# Fitting an antibody to a bacterial virulence protein

How does an antibody grip a surface crowded with charged and polar groups? This site on a bacterial virulence protein mixes them with nonpolar side chains across helices, loops and a stretch of strand. Covering a polar group means taking away its water, a cost that a binder has to repay with suitable partners and a close fit.

Target sequence: MIKSIDHIVLTAQNIEQTITFYCDVLEMQLETFAPPDGSPARQALKFGNQKINLHDAKAPYVPHAKNPTSGAIDICFLSDLSIQEWIKRFGSHNIPIENGPVQKTGATGPLMSIYVRDPDGSLIEISNQI

Starting antibody Fv: VH: QVQLQESGPGLVKPSETLSLTCTVSGFSVSNYQWHWVRQAPGKGLEWLGVIDAYRDTNYNTPFTSRLTISVDTSKNQFSLKLSSVTAADTAVYYCARLDGLDGEHWGQGTLVTVSS VL: EIVLTQSPDFQSVTPKEKVTITCRASQSVGSKLHWYQQKPDQSPKLLIKHAVLLASGIPSRFSGSGSGTDFTLTINSLEAEDAATYYCQQRTFYFSTFGQGTKLEIK

Predicted structure:
Amino acid sequence: MIKSIDHIVLTAQNIEQTITFYCDVLEMQLETFAPPDGSPARQALKFGNQKINLHDAKAPYVPHAKNPTSGAIDICFLSDLSIQEWIKRFGSHNIPIENGPVQKTGATGPLMSIYVRDPDGSLIEISNQI
Amino acid sequence: QVQLQESGPGLVKPSETLSLTCTVSGFSVSNYQWHWVRQAPGKGLEWLGVIDAYRDTNYNTPFTSRLTISVDTSKNQFSLKLSSVTAADTAVYYCARLDGLDGEHWGQGTLVTVSS
Amino acid sequence: EIVLTQSPDFQSVTPKEKVTITCRASQSVGSKLHWYQQKPDQSPKLLIKHAVLLASGIPSRFSGSGSGTDFTLTINSLEAEDAATYYCQQRTFYFSTFGQGTKLEIK
Repeated sequence: MIKSIDHIVLTAQNIEQTITFYCDVLEMQLETFAPPDGSPARQALKFGNQKINLHDAKAPYVPHAKNPTSGAIDICFLSDLSIQEWIKRFGSHNIPIENGPVQKTGATGPLMSIYVRDPDGSLIEISNQI
Repeated sequence: QVQLQESGPGLVKPSETLSLTCTVSGFSVSNYQWHWVRQAPGKGLEWLGVIDAYRDTNYNTPFTSRLTISVDTSKNQFSLKLSSVTAADTAVYYCARLDGLDGEHWGQGTLVTVSS
Repeated sequence: EIVLTQSPDFQSVTPKEKVTITCRASQSVGSKLHWYQQKPDQSPKLLIKHAVLLASGIPSRFSGSGSGTDFTLTINSLEAEDAATYYCQQRTFYFSTFGQGTKLEIK
């Protein structure tokens, strides 16, 4: 049986800007690993028990999604940090809040959510369970 | 083009308050976090503190009783006050914005000498 | 409070040499470790962020490695312009500290 999502792949137009957003603004951890075959080091964004593997839009690793397009992700992250603290952090990084705070329906119950864009325009929802 | 520039007296007497202002050009001081860092002559960099977009401050531990960082949005400036100074507070003082997607921005620094 | 300890404090090196500078944190900072270069009478300049990510405009002879508590800045094939003092920095949303610095001189 499927248990959970282990990871997803994000295609980035600019890897440095993407890492800056997810690591500096969202406080994820950068993981870098070198494949055993000597190919270039790969990078991932780690948070909780999950990760996001990064592909460069200019040279996605094979195999990849049929359309490895930047700005194509719409994803919700749960956080124990309050929505008010997130608003403060986004303001301190000059990241506009596109929508919210607003109540939404989550997988396990109601959420209080805010929405921002990552550097490529992917829609990022940050939520507290309520 | 974002620019930061420190200004204030270059000489402060012992026991008085050191007061500096950072003028921000090309961006609003109402966003981001704004830092003060200093460097005594011949010594390393020392982080002093930060003020965020909501006026919350965090100070390096040795300075918590003497340091005040504030923002003046009408002048697009943020400021440092360090009370009860001694010769040990002689340093080059830098203002900086260390976060943001467009990179870091530092002032050029201003020397403040604490002397009778 | 997180203390960063750099090694060595000072190094005199010959051009074209490989140079390694270390930074040890008193507790884990994950990947949140940054490297700066400072030349005399100049503001610090960011070299490396998040331990490994080369900042824009920085020559590829600079690289970083490490995570957790132990970090390394490497300069391959030193050039005369690399004579400077180098600092590591940890930075969270609320606090920052710098290492004590490593001064490089070129013979």

All structures and effects described here are computed predictions, untested at the bench. Antibody residues carry H: for the heavy chain or L: for the light chain, and target residues have no prefix. Numbering is sequential along each chain. Each round mutates the working design, the best so far, and is compared with it.

## Contacts in CDR-L1, CDR-H3 and CDR-H2

Q: What happens on changing L:Ser31 to Asn?

A: Predicted binding is reduced. The serine hydrogen bonds to Gln29 and to the backbone of Leu30, and rests against that leucine. The variant cannot be placed with confidence, perhaps because the longer amide does not fit such close spacing. Serine stays.

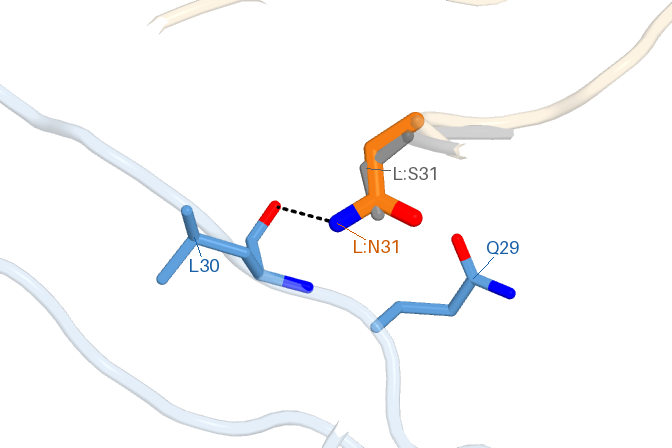
L:Ser31 to Asn beside Gln29 and Leu30, with the old side chain in gray, the new one in orange and target residues in blue. In every panel, a dashed line is a polar contact in that particular model; the text counts only contacts that most of the models share.

Q: What about H:Leu101 to Thr?

A: This mutation is predicted to be deleterious. The CDR-H3 leucine nestles against Thr20, Phe21 and Pro119, a largely nonpolar patch. Threonine is shorter and more polar, so it probably covers the patch poorly, though its own position is uncertain. Leucine is kept.

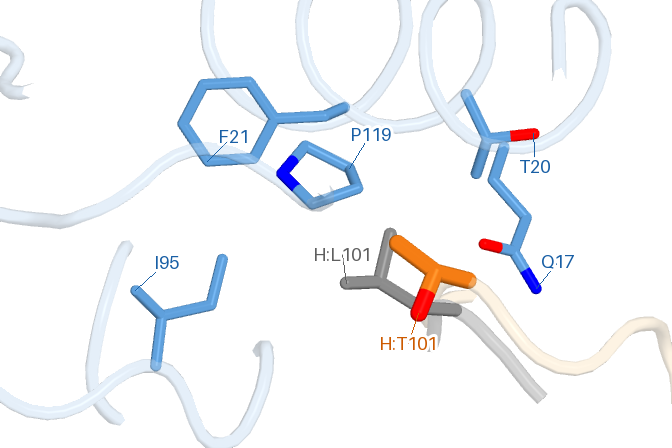
H:Leu101 to Thr, with Gln17, Thr20, Phe21, Ile95 and Pro119.

Q: How does H:Asp56 to Trp fare?

A: It is predicted to destabilize the complex and is set aside. This CDR-H2 aspartate forms a salt bridge with Lys88. The variant has no reliable modelled arrangement, and either the missing charge or the bulky indole could be responsible.

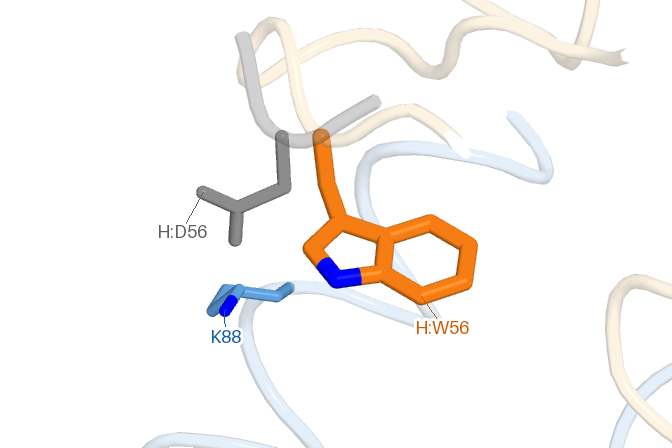
H:Asp56 to Trp, next to Lys88.

## The second CDR of each chain

Q: What does L:Ala55 to Val do?

A: Predicted binding is improved, and valine enters the working design. Both residues only graze Glu16 from CDR-L2, so the contacts do not explain the gain.

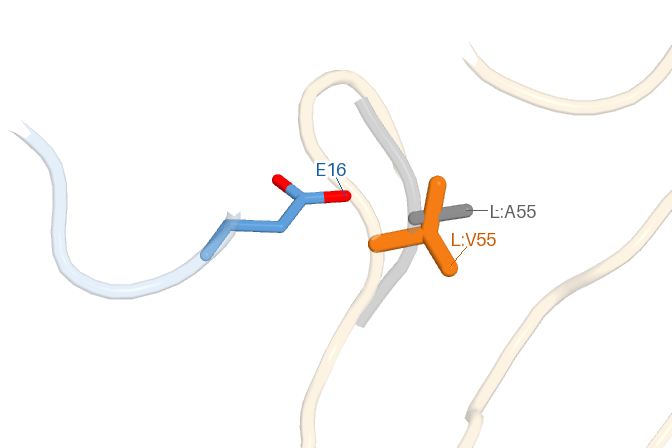
L:Ala55 to Val, near Glu16.

Q: And the same exchange in CDR-H2, H:Ala53 to Val?

A: It is predicted to stabilize the complex and is carried forward. Alanine hardly reaches Gly91 and Ser92, whereas valine sits against both and against Lys88. Its extra methyl groups plausibly fill space along this helix.

Elsewhere, L:Phe93 gains a backbone hydrogen bond to Glu27, while H:Tyr32 loses one to Ser92 and H:Asp56 loses its packing against Lys88.

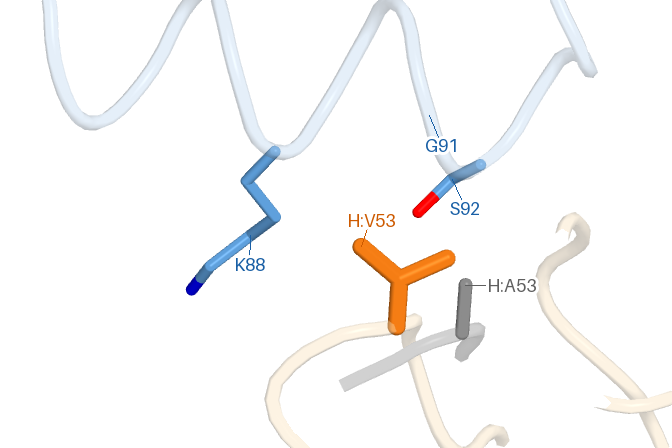
H:Ala53 to Val, with Lys88, Gly91 and Ser92.

## Across the light chain

Q: What follows from changing L:Phe93 to Asp?

A: Predicted binding is sharply reduced, so phenylalanine remains. Besides its backbone bond to Glu27, this CDR-L3 residue lies against Lys88, Arg89, Ser92 and His93. Aspartate might seem a match for the basic residues, yet the variant finds no dependable placement. The position probably needs the ring's broad surface more than a complementary charge.

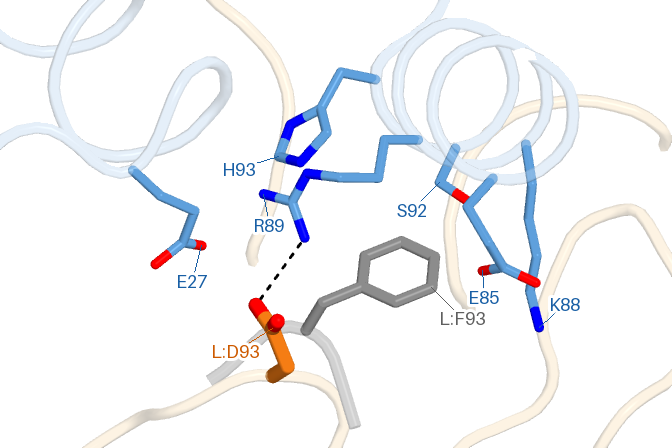
L:Phe93 to Asp, with Glu27, Glu85, Lys88, Arg89, Ser92 and His93.

Q: What if L:Gly30 to Tyr and L:Leu53 to Lys are made together?

A: The pair is predicted to be strongly deleterious, and neither is kept. The glycine just brushes Gln29, while the leucine leans on Glu16 and Ile19. How the double mutant would sit is unclear. Tyrosine may crowd CDR-L1, or lysine may be a poor neighbor for nonpolar Ile19, but this round cannot separate the two.

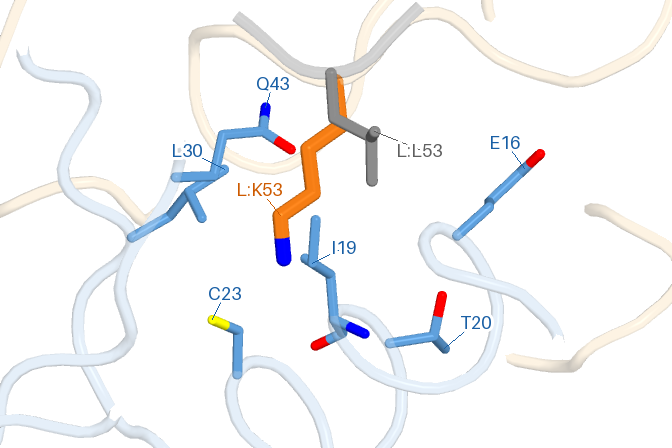
L:Leu53 to Lys, overlaid on the earlier design's pose, with Glu16, Ile19, Thr20, Cys23, Leu30 and Gln43.

Q: How does the framework mutation L:Lys49 to Ser turn out?

A: It is predicted to destabilize the complex. Lysine hydrogen bonds to Thr20, and serine bonds to Glu16 instead. New contacts appear elsewhere, including a salt bridge from L:Lys32 to Glu27, but H:Tyr32 loses its hydrogen bond to Asn94 and H:Gln33 lets go of Ser92. The long lysine may help set how the whole antibody sits, and it is retained.

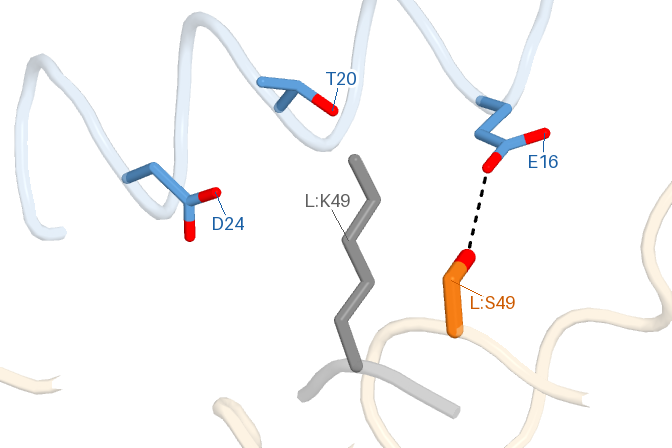
L:Lys49 to Ser, with Glu16, Thr20 and Asp24.

Q: What is the effect of L:Leu54 to Phe?

A: Predicted binding is greatly reduced, and leucine stays. Either residue makes only glancing contact with Glu16, so the cause is probably indirect, perhaps a shift of CDR-L2 to accommodate the ring. Consistent with that, L:Lys32 loses packing against Gln29, L:His50 loses packing against Leu30, and the backbone bond from L:Phe93 to Glu27 disappears.

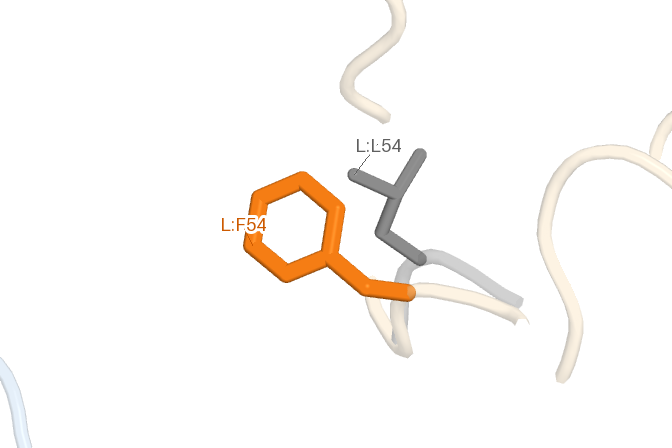
L:Leu54 to Phe, with no target residue close enough to be drawn.

## Around the target's Gln84 to Asn94 stretch

Q: What comes of pairing H:Tyr32 to Ala with L:Tyr94 to Trp?

A: Together they are predicted to destabilize the complex severely, so both tyrosines remain. H:Tyr32 rests against His93 and Asn94 and hydrogen bonds to the latter, while L:Tyr94 hydrogen bonds to Glu85 and Arg89. The variant yields no trustworthy geometry. Alanine removes a ring and tryptophan replaces a phenol with a larger indole, and either or both could account for the result.

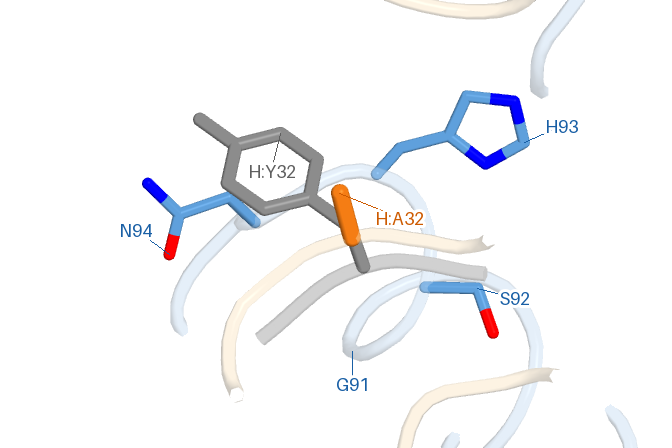
H:Tyr32 to Ala, with Gly91, Ser92, His93 and Asn94.

Q: What comes of pairing H:Tyr54 to Phe with L:Thr92 to Asn?

A: The combination is predicted to be beneficial, and both join the working design. Phenylalanine lies against Lys88 as tyrosine did, suggesting that the hydroxyl is dispensable. Asparagine, like threonine, only skims Glu27, and L:Lys32 loses its packing against Gln29. These contacts do not explain the gain, and neither mutation can be credited alone.

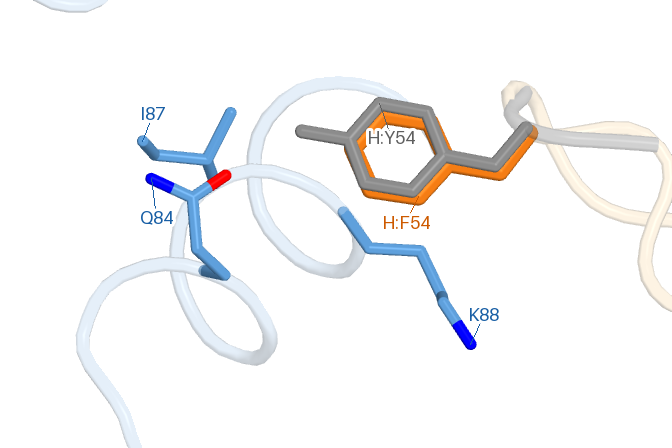
H:Tyr54 to Phe, with Gln84, Ile87 and Lys88.

Q: What does shortening H:Gln33 to Asn do?

A: Predicted binding is essentially unchanged, so glutamine is kept. Both residues touch Ser92 and hydrogen bond to it, glutamine doing so backbone to backbone. H:Tyr32 and H:Gly100 gain backbone bonds to Gly91 and His93, respectively, while H:Asn31 and H:Val53 lose theirs to Asn94 and Ser92. The trades appear to cancel.

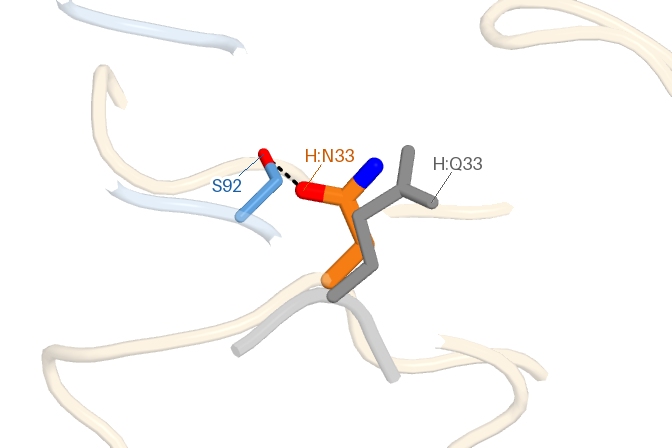
H:Gln33 to Asn, beside Ser92.

## Around the target's Cys23 to Gln29 stretch

Q: How does L:Lys32 to Ser fare?

A: It is predicted to be neutral and is not adopted. Lysine hydrogen bonds to the backbone of Cys23 and Met28 and lies along Glu27, whereas serine scarcely reaches Gln29. Changes elsewhere may compensate: H:Asp99, for example, gains a hydrogen bond to His93 and is no longer close to the like charge of Asp24.

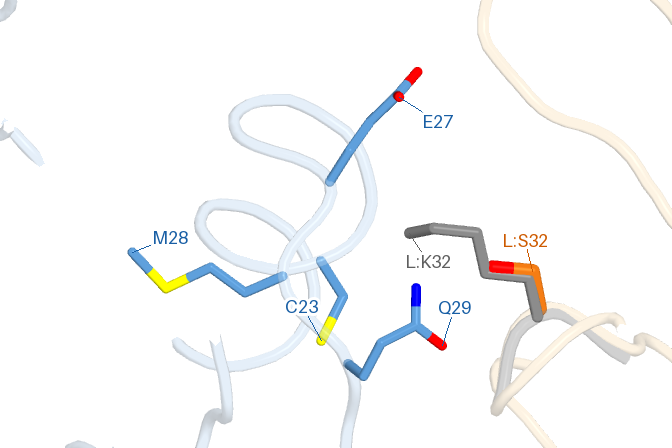
L:Lys32 to Ser, with Cys23, Glu27, Met28 and Gln29.

Q: What happens with H:Asp99 to Gly?

A: Predicted binding is improved, and glycine is carried forward. In the working design, this CDR-H3 aspartate sits near Asp24, putting negative charges side by side. Glycine makes little contact itself, but its neighbor H:Gly100 gains a backbone hydrogen bond to Asp24, and H:Leu101 gains packing against Gln17 and Pro119. Removing the repulsion probably lets the loop settle closer, perhaps helped by glycine's flexibility.

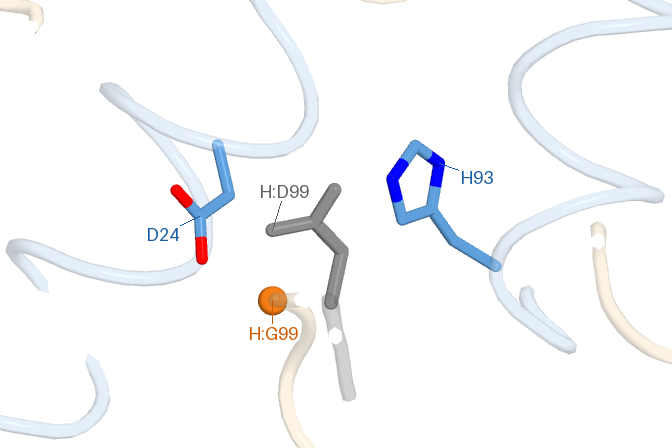
H:Asp99 to Gly, with Asp24 and His93.

Q: What about L:Lys32 to Met?

A: The predicted effect is neutral, and lysine stays. Methionine keeps the contact with Glu27 but gives up hydrogen bonds to the backbone of Cys23, Glu27 and Met28. Since serine is also tolerated, those bonds may do little more than repay the cost of taking lysine's charge out of water.

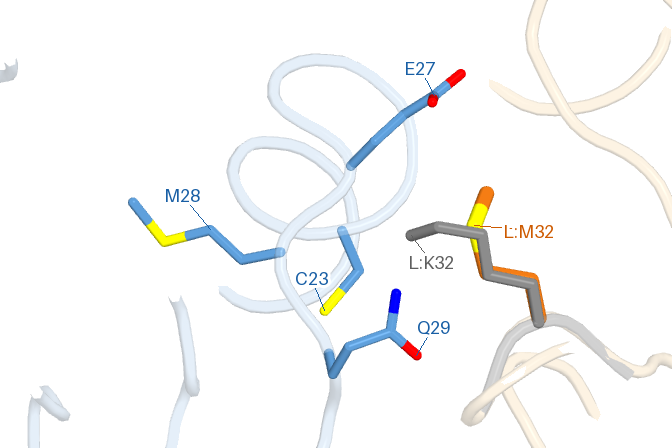
L:Lys32 to Met, with Cys23, Glu27, Met28 and Gln29.

Q: What results from L:Gly30 to Thr?

A: Predicted binding is about the same, so glycine remains. Threonine makes fuller contact with Gln29, but L:Ser31 loses its hydrogen bonds to that residue and L:Lys32 loses its bond to the Met28 backbone. The added packing seems to offset the lost polar contacts.

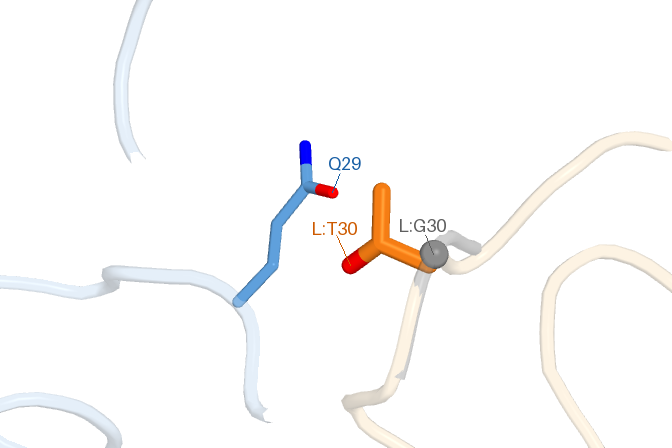
L:Gly30 to Thr, beside Gln29.

## CDR-H2 beside Ile87 and Lys88

Q: What does H:Phe54 to Val do?

A: This mutation is predicted to be neutral, and phenylalanine is retained. Valine keeps the contact with Lys88 but no longer reaches Ile87. H:Phe27 gains contact with Asn94, while H:Tyr32 loses its hydrogen bond there and L:Tyr94 loses packing against Glu85. A ring appears unnecessary at this position.

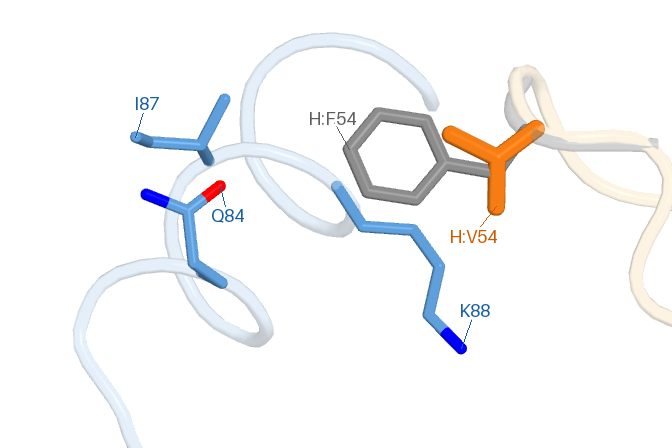
H:Phe54 to Val, with Gln84, Ile87 and Lys88.

## The whole interface

The best design of the series combines H:Ala53 to Val, H:Tyr54 to Phe, H:Asp99 to Gly, L:Ala55 to Val and L:Thr92 to Asn. Its predicted binding is greatly improved over the start, and its interface is modelled with confidence.

Final antibody Fv: VH: QVQLQESGPGLVKPSETLSLTCTVSGFSVSNYQWHWVRQAPGKGLEWLGVIDVFRDTNYNTPFTSRLTISVDTSKNQFSLKLSSVTAADTAVYYCARLGGLDGEHWGQGTLVTVSS VL: EIVLTQSPDFQSVTPKEKVTITCRASQSVGSKLHWYQQKPDQSPKLLIKHAVLLVSGIPSRFSGSGSGTDFTLTINSLEAEDAATYYCQQRNFYFSTFGQGTKLEIK

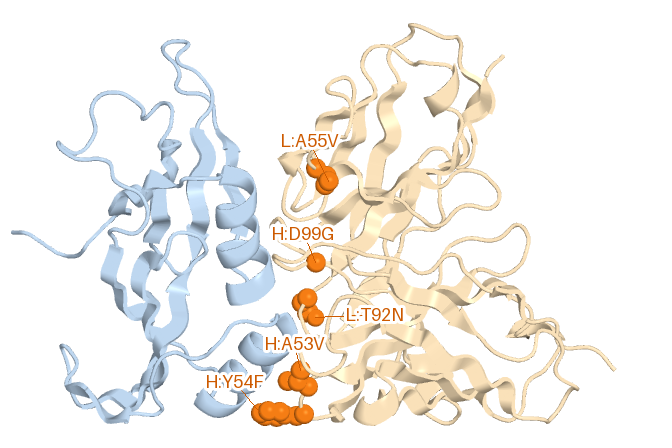
The whole final complex, with the target in pale blue, the antibody in pale orange and side chains that differ from the start as orange spheres.

Along the target's Gln84 to Asn94 stretch, the predictions favor nonpolar cover with polar partners alongside: an aromatic ring at L:Phe93, a compact branched side chain at H:Val53, and a negative charge at H:Asp56 to meet Lys88. H:Phe54 can equally be valine. H:Tyr32 and L:Tyr94 supply hydrogen bonds and look worth keeping, though they are only assessed together.

From Glu16 to Leu30, they favor a sizeable hydrophobic side chain at H:Leu101, a small hydroxyl-bearing one at L:Ser31 and a long basic one at L:Lys49. Near Asp24, H:Gly99 is preferred to an acid. L:Lys32 is more permissive than its hydrogen bonds suggest.

The predictions argue against placing a negative charge beside Asp24, replacing H:Leu101 or L:Phe93 with small polar or charged residues, or enlarging L:Leu54 to a ring. That last position, like the favored L:Val55, hardly meets the target, so the edge of the interface deserves as much care as its center.